# Substitutions in a minibinder against a GntR C-terminal domain

The target was a GntR C-terminal domain-containing protein from Gammaproteobacteria. Its binding site was mostly helical, with loops contributing at several points. The structures and binding effects described here were all inferred by computation, not observed in experiments.

Target sequence: MREAIHRLEGQRLLVRVPHVGARVVSLSHAELIELYEIRESLEGMACRLAAERMSDEDIAELRQVLETHERDEAFQAGVGYYQQEGDFDFHYKIIQGSGNRTLTQMLCGELYQLVRMYRIQFSATPNRPHQAFAEHHRILDAIADRDGELAELLMRRHIGASKRNIARHYQDGAQQTATPRGES

Starting binder, 65 residues in three helices: MTEEEKLKFLKEKVPAFIKFYLALAEFLEENNIENADEILRKAFDKFEKEMIKKVGPSIYWSALG

Modelled complex:
């Protein structure tokens, strides 16, 4: 009986995950936490693989992306923000750099855009910008040093911090943010 | 805007866009629109570019974590 209940719940969860090309599934707070648990493990593995598989040129390019993201002074000084096609977030670049096509499909598919919006919603806290950039640079340093075990650990910690921040916001405000449409 | 004001701006705008995005996705699915994924991706890309223009790349990309 307990196995049948878990199987039915698993089938419901699978049905609610968007199909490739079909639809976006809204996420409850609990589902978002579960997604972050999966992200922690799989993006950690992506970092380990990226340490083995990213070329030195791709690593250098990703470093430039991080530095570009940090340079608000040029933007605010009126130099202009140059808009680049394919200006992706650090996590997206790492997942692609893993060279694992199945992993890329799982984490960068249709759900990716919605998850990015939730990441912003729950990670925009005071002092976070400096912490996030420092964490990204440490992860990339481990990848550049070809230390896959360290890269994996650092990414897991980075995502784990975001997960704890989500849990804290839920507890602090009882923020029942985003009552997903159609959940009731 | 200060850093605090930029973060507050994102915390206001992103949940509003999520509501719109989900409503748009439901509308496209209900009407069997074949290019629904492209429309949703373009809507997100446009929103992202507007947010970066408003808060700058540093605040936006760090908020993604």
């Amino acid at each position: 009986m307990r196995e049948a209940i878990h199987r039915l719940e698993g089938q419901r969860l699978l049905v609610r995950v968007p199909h490739v090309g079909a639809r976006v599934v809204s996420l409850s707070h609990a589902e978002l936490i579960e997604l972050y648990e999966i992200r922690e493990s799989l993006e950690g593995m992506a970092c380990r693989l990226a340490a083995e598989r990213m070329s030195d040129e791709d690593i250098a390019e990703l470093r430039q992306v991080l530095e570009t993201h940090e340079r608000d002074e040029a933007f605010q000084a009126g130099v202009g923000y140059y808009q680049q096609e394919g200006d992706f977030d650090f996590h997206y670049k790492i997942i692609q750099g893993s060279g694992n096509r199945t992993l890329t499909q799982m984490l960068c598919g249709e759900l990716y855009q919605l998850v990015r919006m939730y990441r912003i919603q729950f990670s925009a806290t005071p002092n976070r910008p400096h912490q996030a950039f420092a964490e990204h640079h440490r992860i990339l340093d481990a990848i550049a040093d070809r230390d896959g075990e360290l890269a994996e650990l650092l990414m897991r910690r980075h995502i784990g911090a975001s997960k704890r921040n989500i849990a804290r916001h839920y507890q602090d405000g009882a923020q029942q943010t985003a009552t997903p449409r159609g959940e009731s | 805007m200060t850093e605090e004001e930029k973060l507050k701006f994102l915390k206001e705008k992103v949940p509003a866009f999520i509501k719109f995005y989900l409503a748009l996705a439901e509308f496209l699915e209900e009407n069997n629109i074949e290019n629904a994924d492209e429309i949703l991706r373009k809507a997100f890309d446009k929103f992202e570019k507007e947010m970066i223009k408003k808060v700058g790349p540093s605040i936006y990309w760090s908020a993604l974590g």

In the starting model, binder helices 1 and 2 lay against the target helix spanning Q113 to Q121. Binder helix 3 met target H69, F88 and F133, and the binder's last residue reached target H91, H136 and H158. Each step made one substitution in the binder and was compared with the current lead, meaning the best design up to that point.

1. Y21K replaced a helix 1 tyrosine that rested against target M117. When it was introduced, the complex was predicted to be weaker, and the starting design remained the lead. The variant could not be placed reliably on the target, but a charged lysine was probably a poor substitute for an aromatic ring beside methionine.

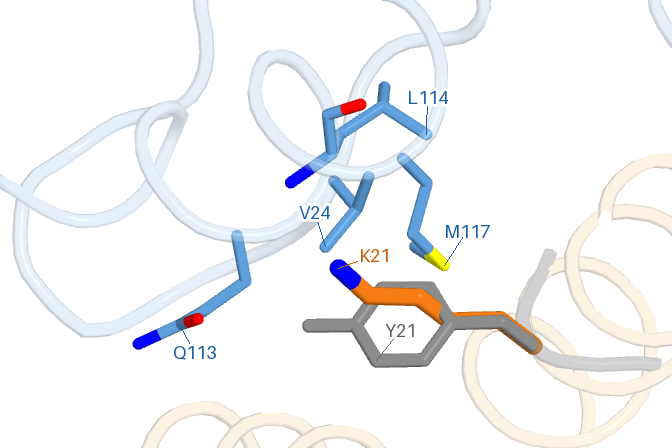
Y21K laid onto the earlier pose near target Q113, L114 and M117, with the old side chain gray, the new one orange and target residues blue. Only one of the repeated predictions is pictured each time, with dashes for its possible hydrogen bonds; only those that persist from model to model count as bonds in the text.

2. S62A removed the hydroxyl from a helix 3 serine touching target P129 and F133. Its predicted binding was about level with the current lead's, and it was not kept. Alanine touched the same residues, while binder S58 gained a hydrogen bond to the backbone of target H69. These nonpolar neighbours apparently had little use for the hydroxyl.

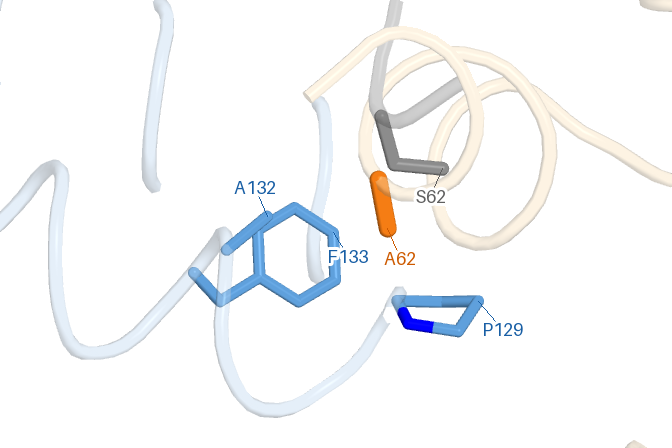
S62A beside target P129, A132 and F133.

3. I52V shortened a helix 2 isoleucine that only grazed target F75 and Y81. The sequence containing it was computed to bind about as tightly, so the lead stood. Valine made no lasting contact, and some contacts elsewhere lapsed, including that of binder V14 with target I120. The missing carbon seemed to matter little in this design.

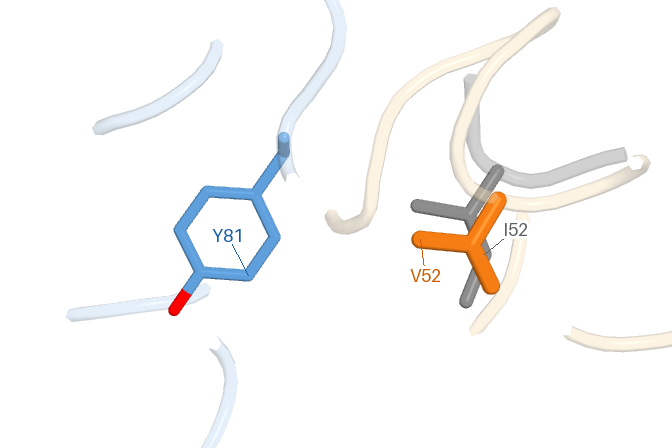
I52V near target Y81.

4. G65T enlarged the terminal glycine, whose backbone hydrogen-bonded to target H91, H136 and H158. With it in place, the modelled affinity was little different, and glycine stayed. The binder shifted, and threonine hydrogen-bonded to target S123 and S162, touched H158 and reached R39 through its backbone. The new bonds may simply have offset those lost to the histidines.

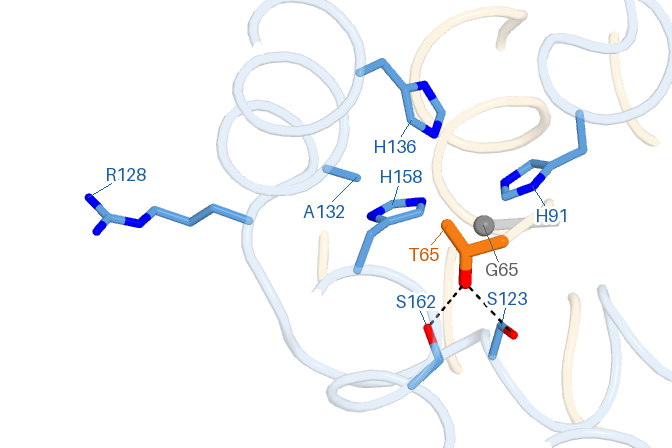
G65T among target H91, S123, H136, H158 and S162.

5. K11L put leucine in place of a helix 1 lysine lying against target A124. The prediction flagged it as much looser than the current lead, and it was dropped. No dependable bound arrangement emerged, leaving the cause uncertain. A branched, nonpolar side chain may have lacked the reach and polar tip that suited this spot.

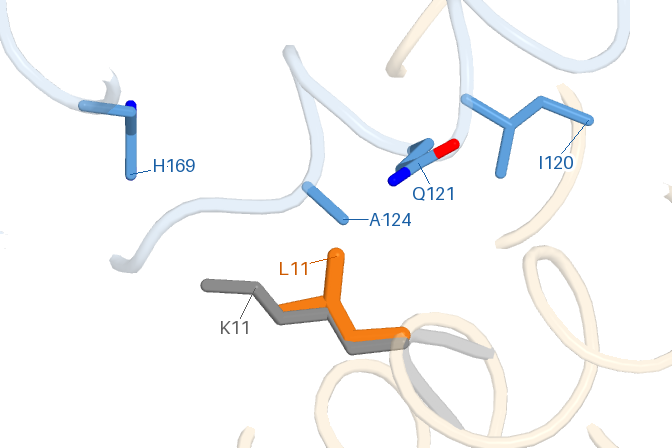
K11L overlaid on the earlier pose, with target I120, Q121 and A124.

6. A23R placed arginine at a helix 1 position that had no persistent target contact. The resulting sequence was predicted to bind with roughly unchanged tightness and was set aside. Arginine found no steady partner either, suggesting that it stayed in solvent. Gains elsewhere, including a salt bridge from binder D37 to target R7, brought no evident benefit.

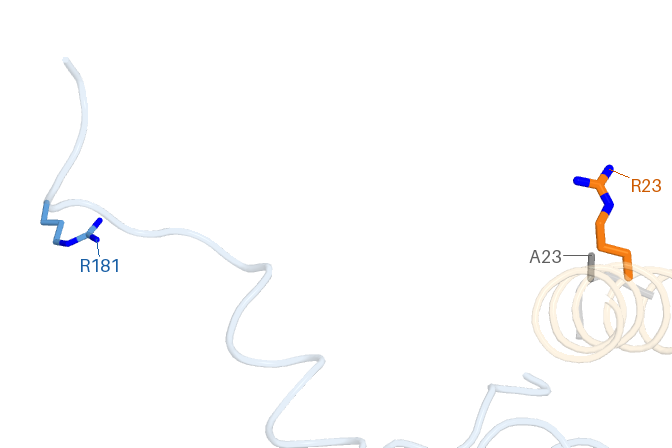
A23R with target R181.

7. P15K exchanged a proline within helix 1, touching target Q121, for lysine. When it was introduced, the predicted complex was far tighter, and the variant became the current lead. Lysine still touched Q121. Binder K11 gained a hydrogen bond to the backbone of target S123, while binder L7 and A63 left target A124. Proline lacks the amide hydrogen needed for helical hydrogen bonding, so removing it probably steadied a helix carrying much of the interface.

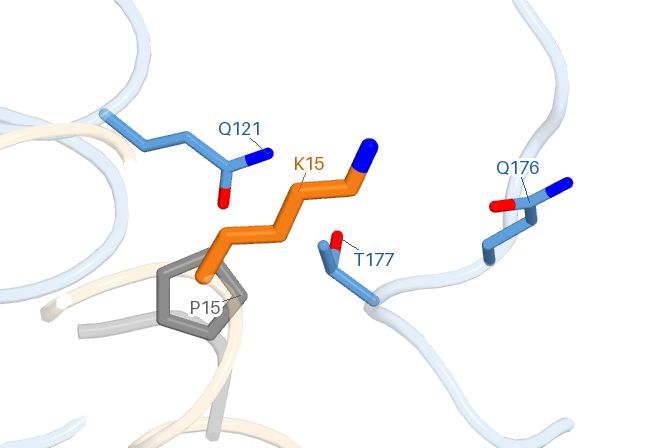
P15K near target Q121, Q176 and T177.

8. L64F enlarged a helix 3 leucine nestled among target D89, R116, R119 and I120, with its backbone hydrogen-bonded to R119. It was flagged as likely to bind far more loosely than the current lead, so leucine was retained. The model gave no trustworthy placement. A rigid phenyl ring may have been too bulky for the space that leucine filled.

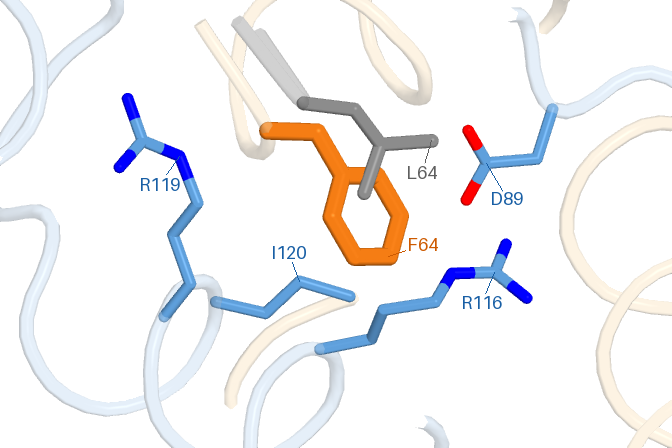
L64F among target D89, R116, R119 and I120.

9. W61D swapped a helix 3 tryptophan for aspartate. The ring had contacted target H69, F88, D89 and F133 and hydrogen-bonded to Y81. The sequence containing W61D bound about as tightly in the model and was not adopted. Aspartate hydrogen-bonded to H69 and still touched F88 and F133, while binder I52 and Y60 gained contact with target F88. Together these may have compensated for the missing ring.

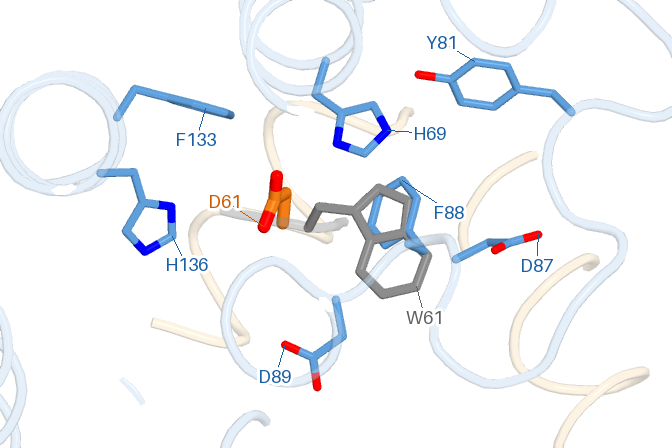
W61D among target H69, Y81, F88, D89 and F133.

10. W61R put arginine in place of the same tryptophan, amid target H69, F88, D89 and F133. With this substitution, the computed complex was far weaker, and the lead was unchanged. The variant had no reliable docked position. Since aspartate was tolerated, arginine's length or positive charge seemed a likelier cause than loss of the ring alone, even with acidic target D89 nearby.

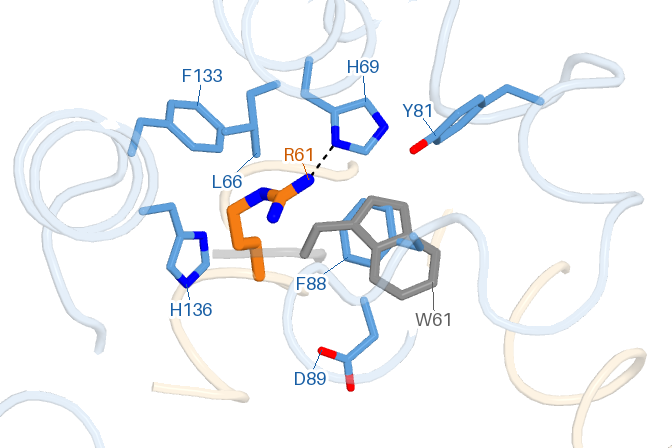
W61R with target H69, Y81, F88, D89 and F133.

11. K19E reversed the charge of a helix 1 residue that made no regular contact with the target. It was predicted to bind more tightly than the current lead and was carried forward with P15K. Glutamate also lacked a steady partner. Elsewhere, binder I52 and K53 met target F75, while contacts with target Y81 and L114 were lost. These changes did not clearly explain the gain, though a better charge balance along the lysine-rich helix might have contributed.

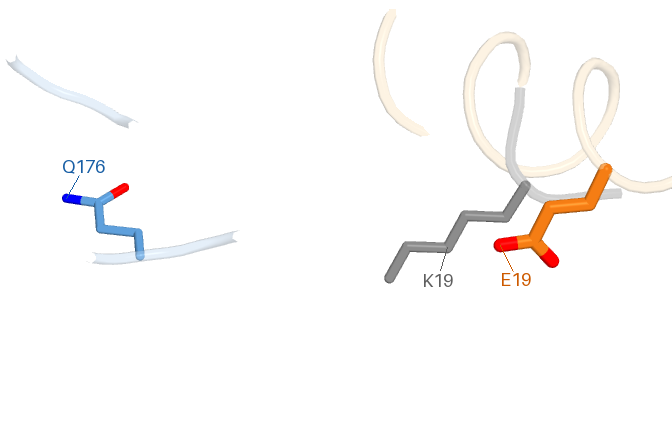
K19E with target Q176.

12. K11N shortened the lysine that now touched target Q121 and S123 and hydrogen-bonded to the S123 backbone. The sequence containing it was expected to bind more loosely and was discarded. Asparagine bonded to the backbone of target Q121 instead. Polarity alone thus seemed insufficient, perhaps because the shorter side chain could not reach S123.

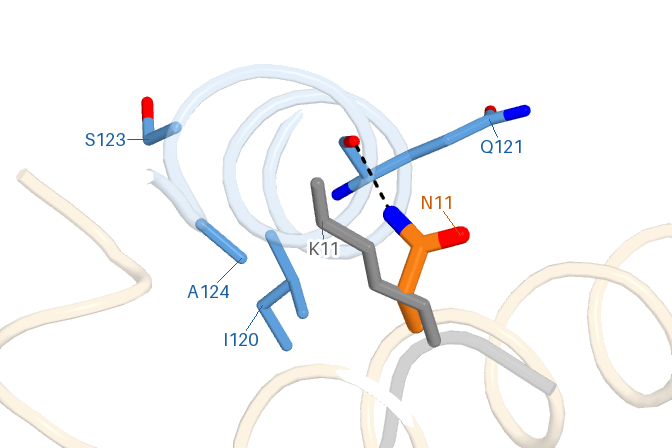
K11N beside target Q121, S123 and A124.

13. E4F made an aromatic residue of a glutamate near the start of helix 1, against target P126. When it was introduced, the modelled complex was much weaker, and glutamate stayed. Phenylalanine still touched the proline, but binder L7 lost contact with target P126, and binder K11 no longer lay against target S123. The ring may have disturbed its neighbours, and the helix may have missed a negative charge, which usually stabilizes the amino end.

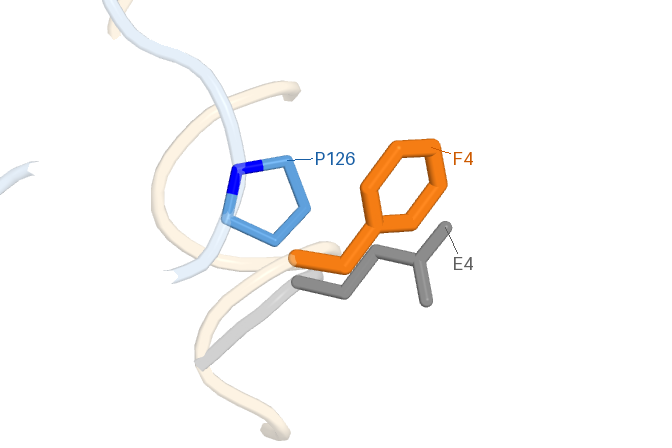
E4F next to target P126.

14. F44L reduced a helix 2 phenylalanine that spanned target Q113, R116 and M117. The prediction marked it as far looser than the current lead, and it went no further. Leucine kept Q113 and M117 but lost R116, and the binder moved, rearranging the contacts of helix 1. The broad ring probably helped to seat the binder across this target helix.

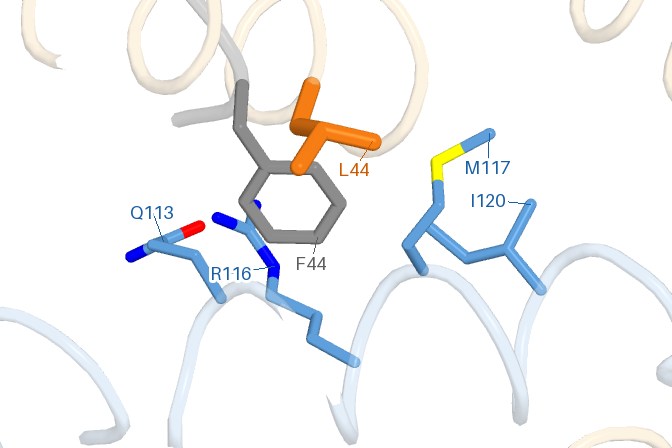
F44L beside target Q113, R116, M117 and I120.

15. W61K replaced the helix 3 tryptophan, which in this lead touched target H69, F88 and D89 and hydrogen-bonded to Y81. The sequence containing it was predicted to bind far more loosely, so tryptophan remained. Lysine merely brushed H69 and F88, and the shifted binder lost contacts with target F75. As with arginine, a long, positively charged chain appeared ill suited to this largely aromatic pocket.

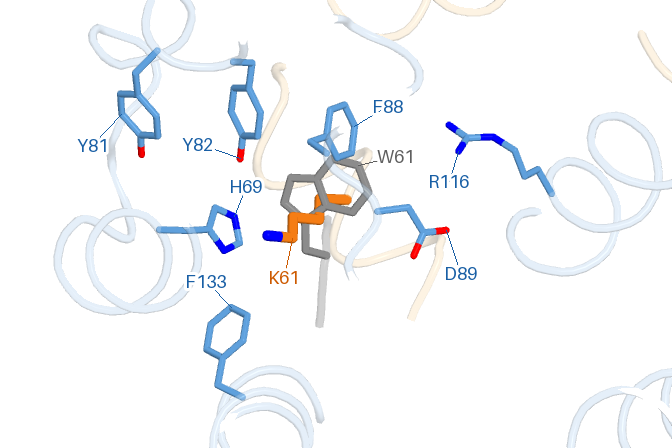
W61K among target H69, Y81, Y82, F88 and D89.

16. K11R kept the positive charge of the lysine that touched target Q121 and bonded to the S123 backbone. With arginine there, the complex was computed to be weaker, and the lead held. Arginine touched target A124 and hydrogen-bonded to its backbone instead. Taken with leucine and asparagine, this suggested that lysine's particular length and tip mattered more than charge alone.

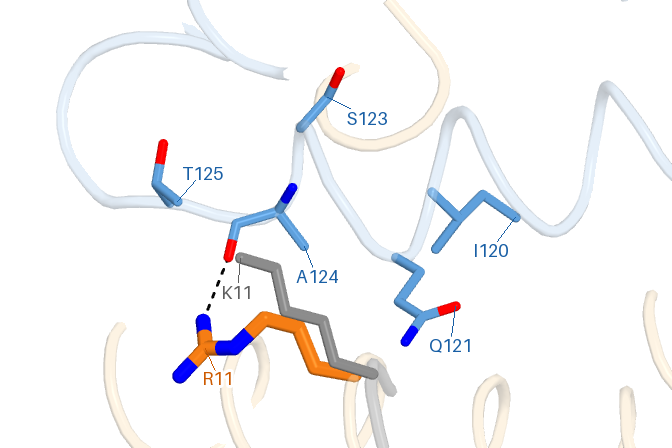
K11R near target Q121, S123, A124 and T125.

17. G65A added a methyl group to the terminal glycine, whose backbone now hydrogen-bonded to target H91 and H136. It was flagged as probably tighter than the current lead in the model, and it joined P15K/K19E. Alanine kept those bonds, added a backbone bond to target H158 and touched A132, while binder W61 gained a hydrogen bond to target Y82. Unlike threonine, alanine seemed small enough to add packing without pulling the terminus off the histidines.

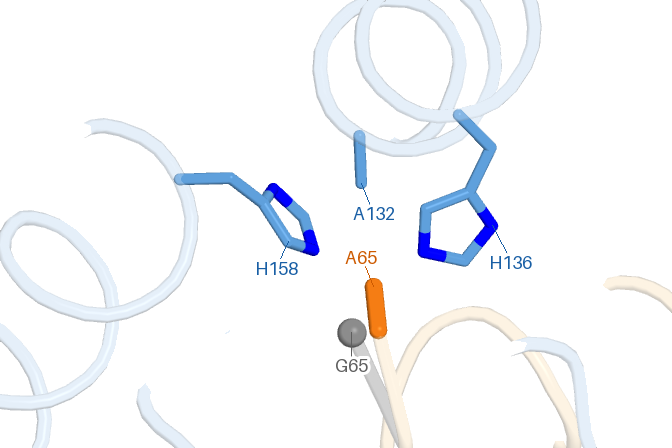
G65A beside target A132, H136 and H158.

18. L7V shortened a helix 1 leucine that leaned on target T125. The sequence containing it was predicted to bind much more loosely and was not kept. Valine had no sustained target contact, the binder shifted, and its distant residues I52, P57 and W61 lost interactions with target Y82. Leucine may have braced one end of the interface, and valine's lower preference for helices could have added to the cost.

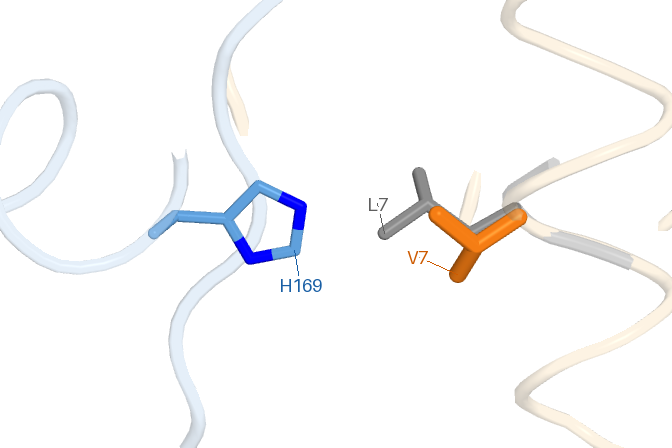
L7V near target H169, with the old binder laid onto the new pose.

The best design of the series was P15K/K19E/G65A, which had a confidently modelled interface and was predicted to bind far better than the start.

Final sequence: MTEEEKLKFLKEKVKAFIEFYLALAEFLEENNIENADEILRKAFDKFEKEMIKKVGPSIYWSALA

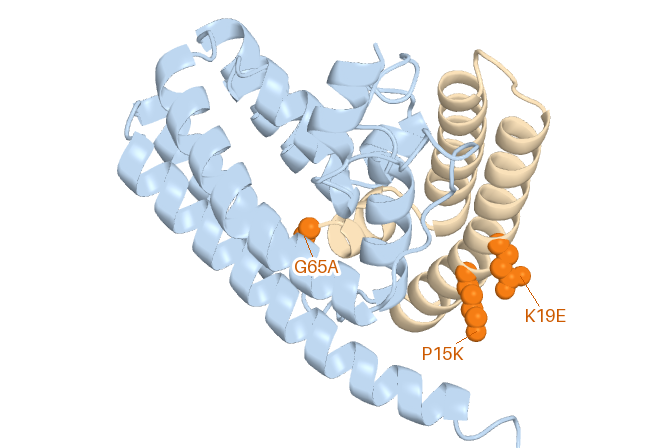
The whole final complex, with the target pale blue, the binder pale orange and the side chains of P15K/K19E/G65A as orange spheres.

The predictions favored a binder that covered the target helix from Q113 to I120 with well-fitted hydrophobic side chains. Aromatic rings were preferred at binder positions 21 and 44, and leucine at 64, while binder V14, F17 and I18 added untested packing around target M117. Nearer the start of helix 1, the models favored glutamate at 4, leucine at 7 and lysine at 11, the last hydrogen-bonded to the backbone of target S123. They also preferred helix-compatible lysine to proline at 15, and glutamate to lysine at 19, although that position made no steady contact.

At the binder's other end, the predictions accepted tryptophan or, in the one background tried, aspartate at 61. They favored alanine at 65, where the backbone could engage target H91, H136 and H158. The substitutions tried at binder positions 23, 52 and 62 made little difference. By these predictions, the things to avoid were proline within helix 1, long positive side chains at 21 or 61, phenylalanine at 4 or 64, smaller residues at 7 or 44, and even a conservative replacement of binder K11.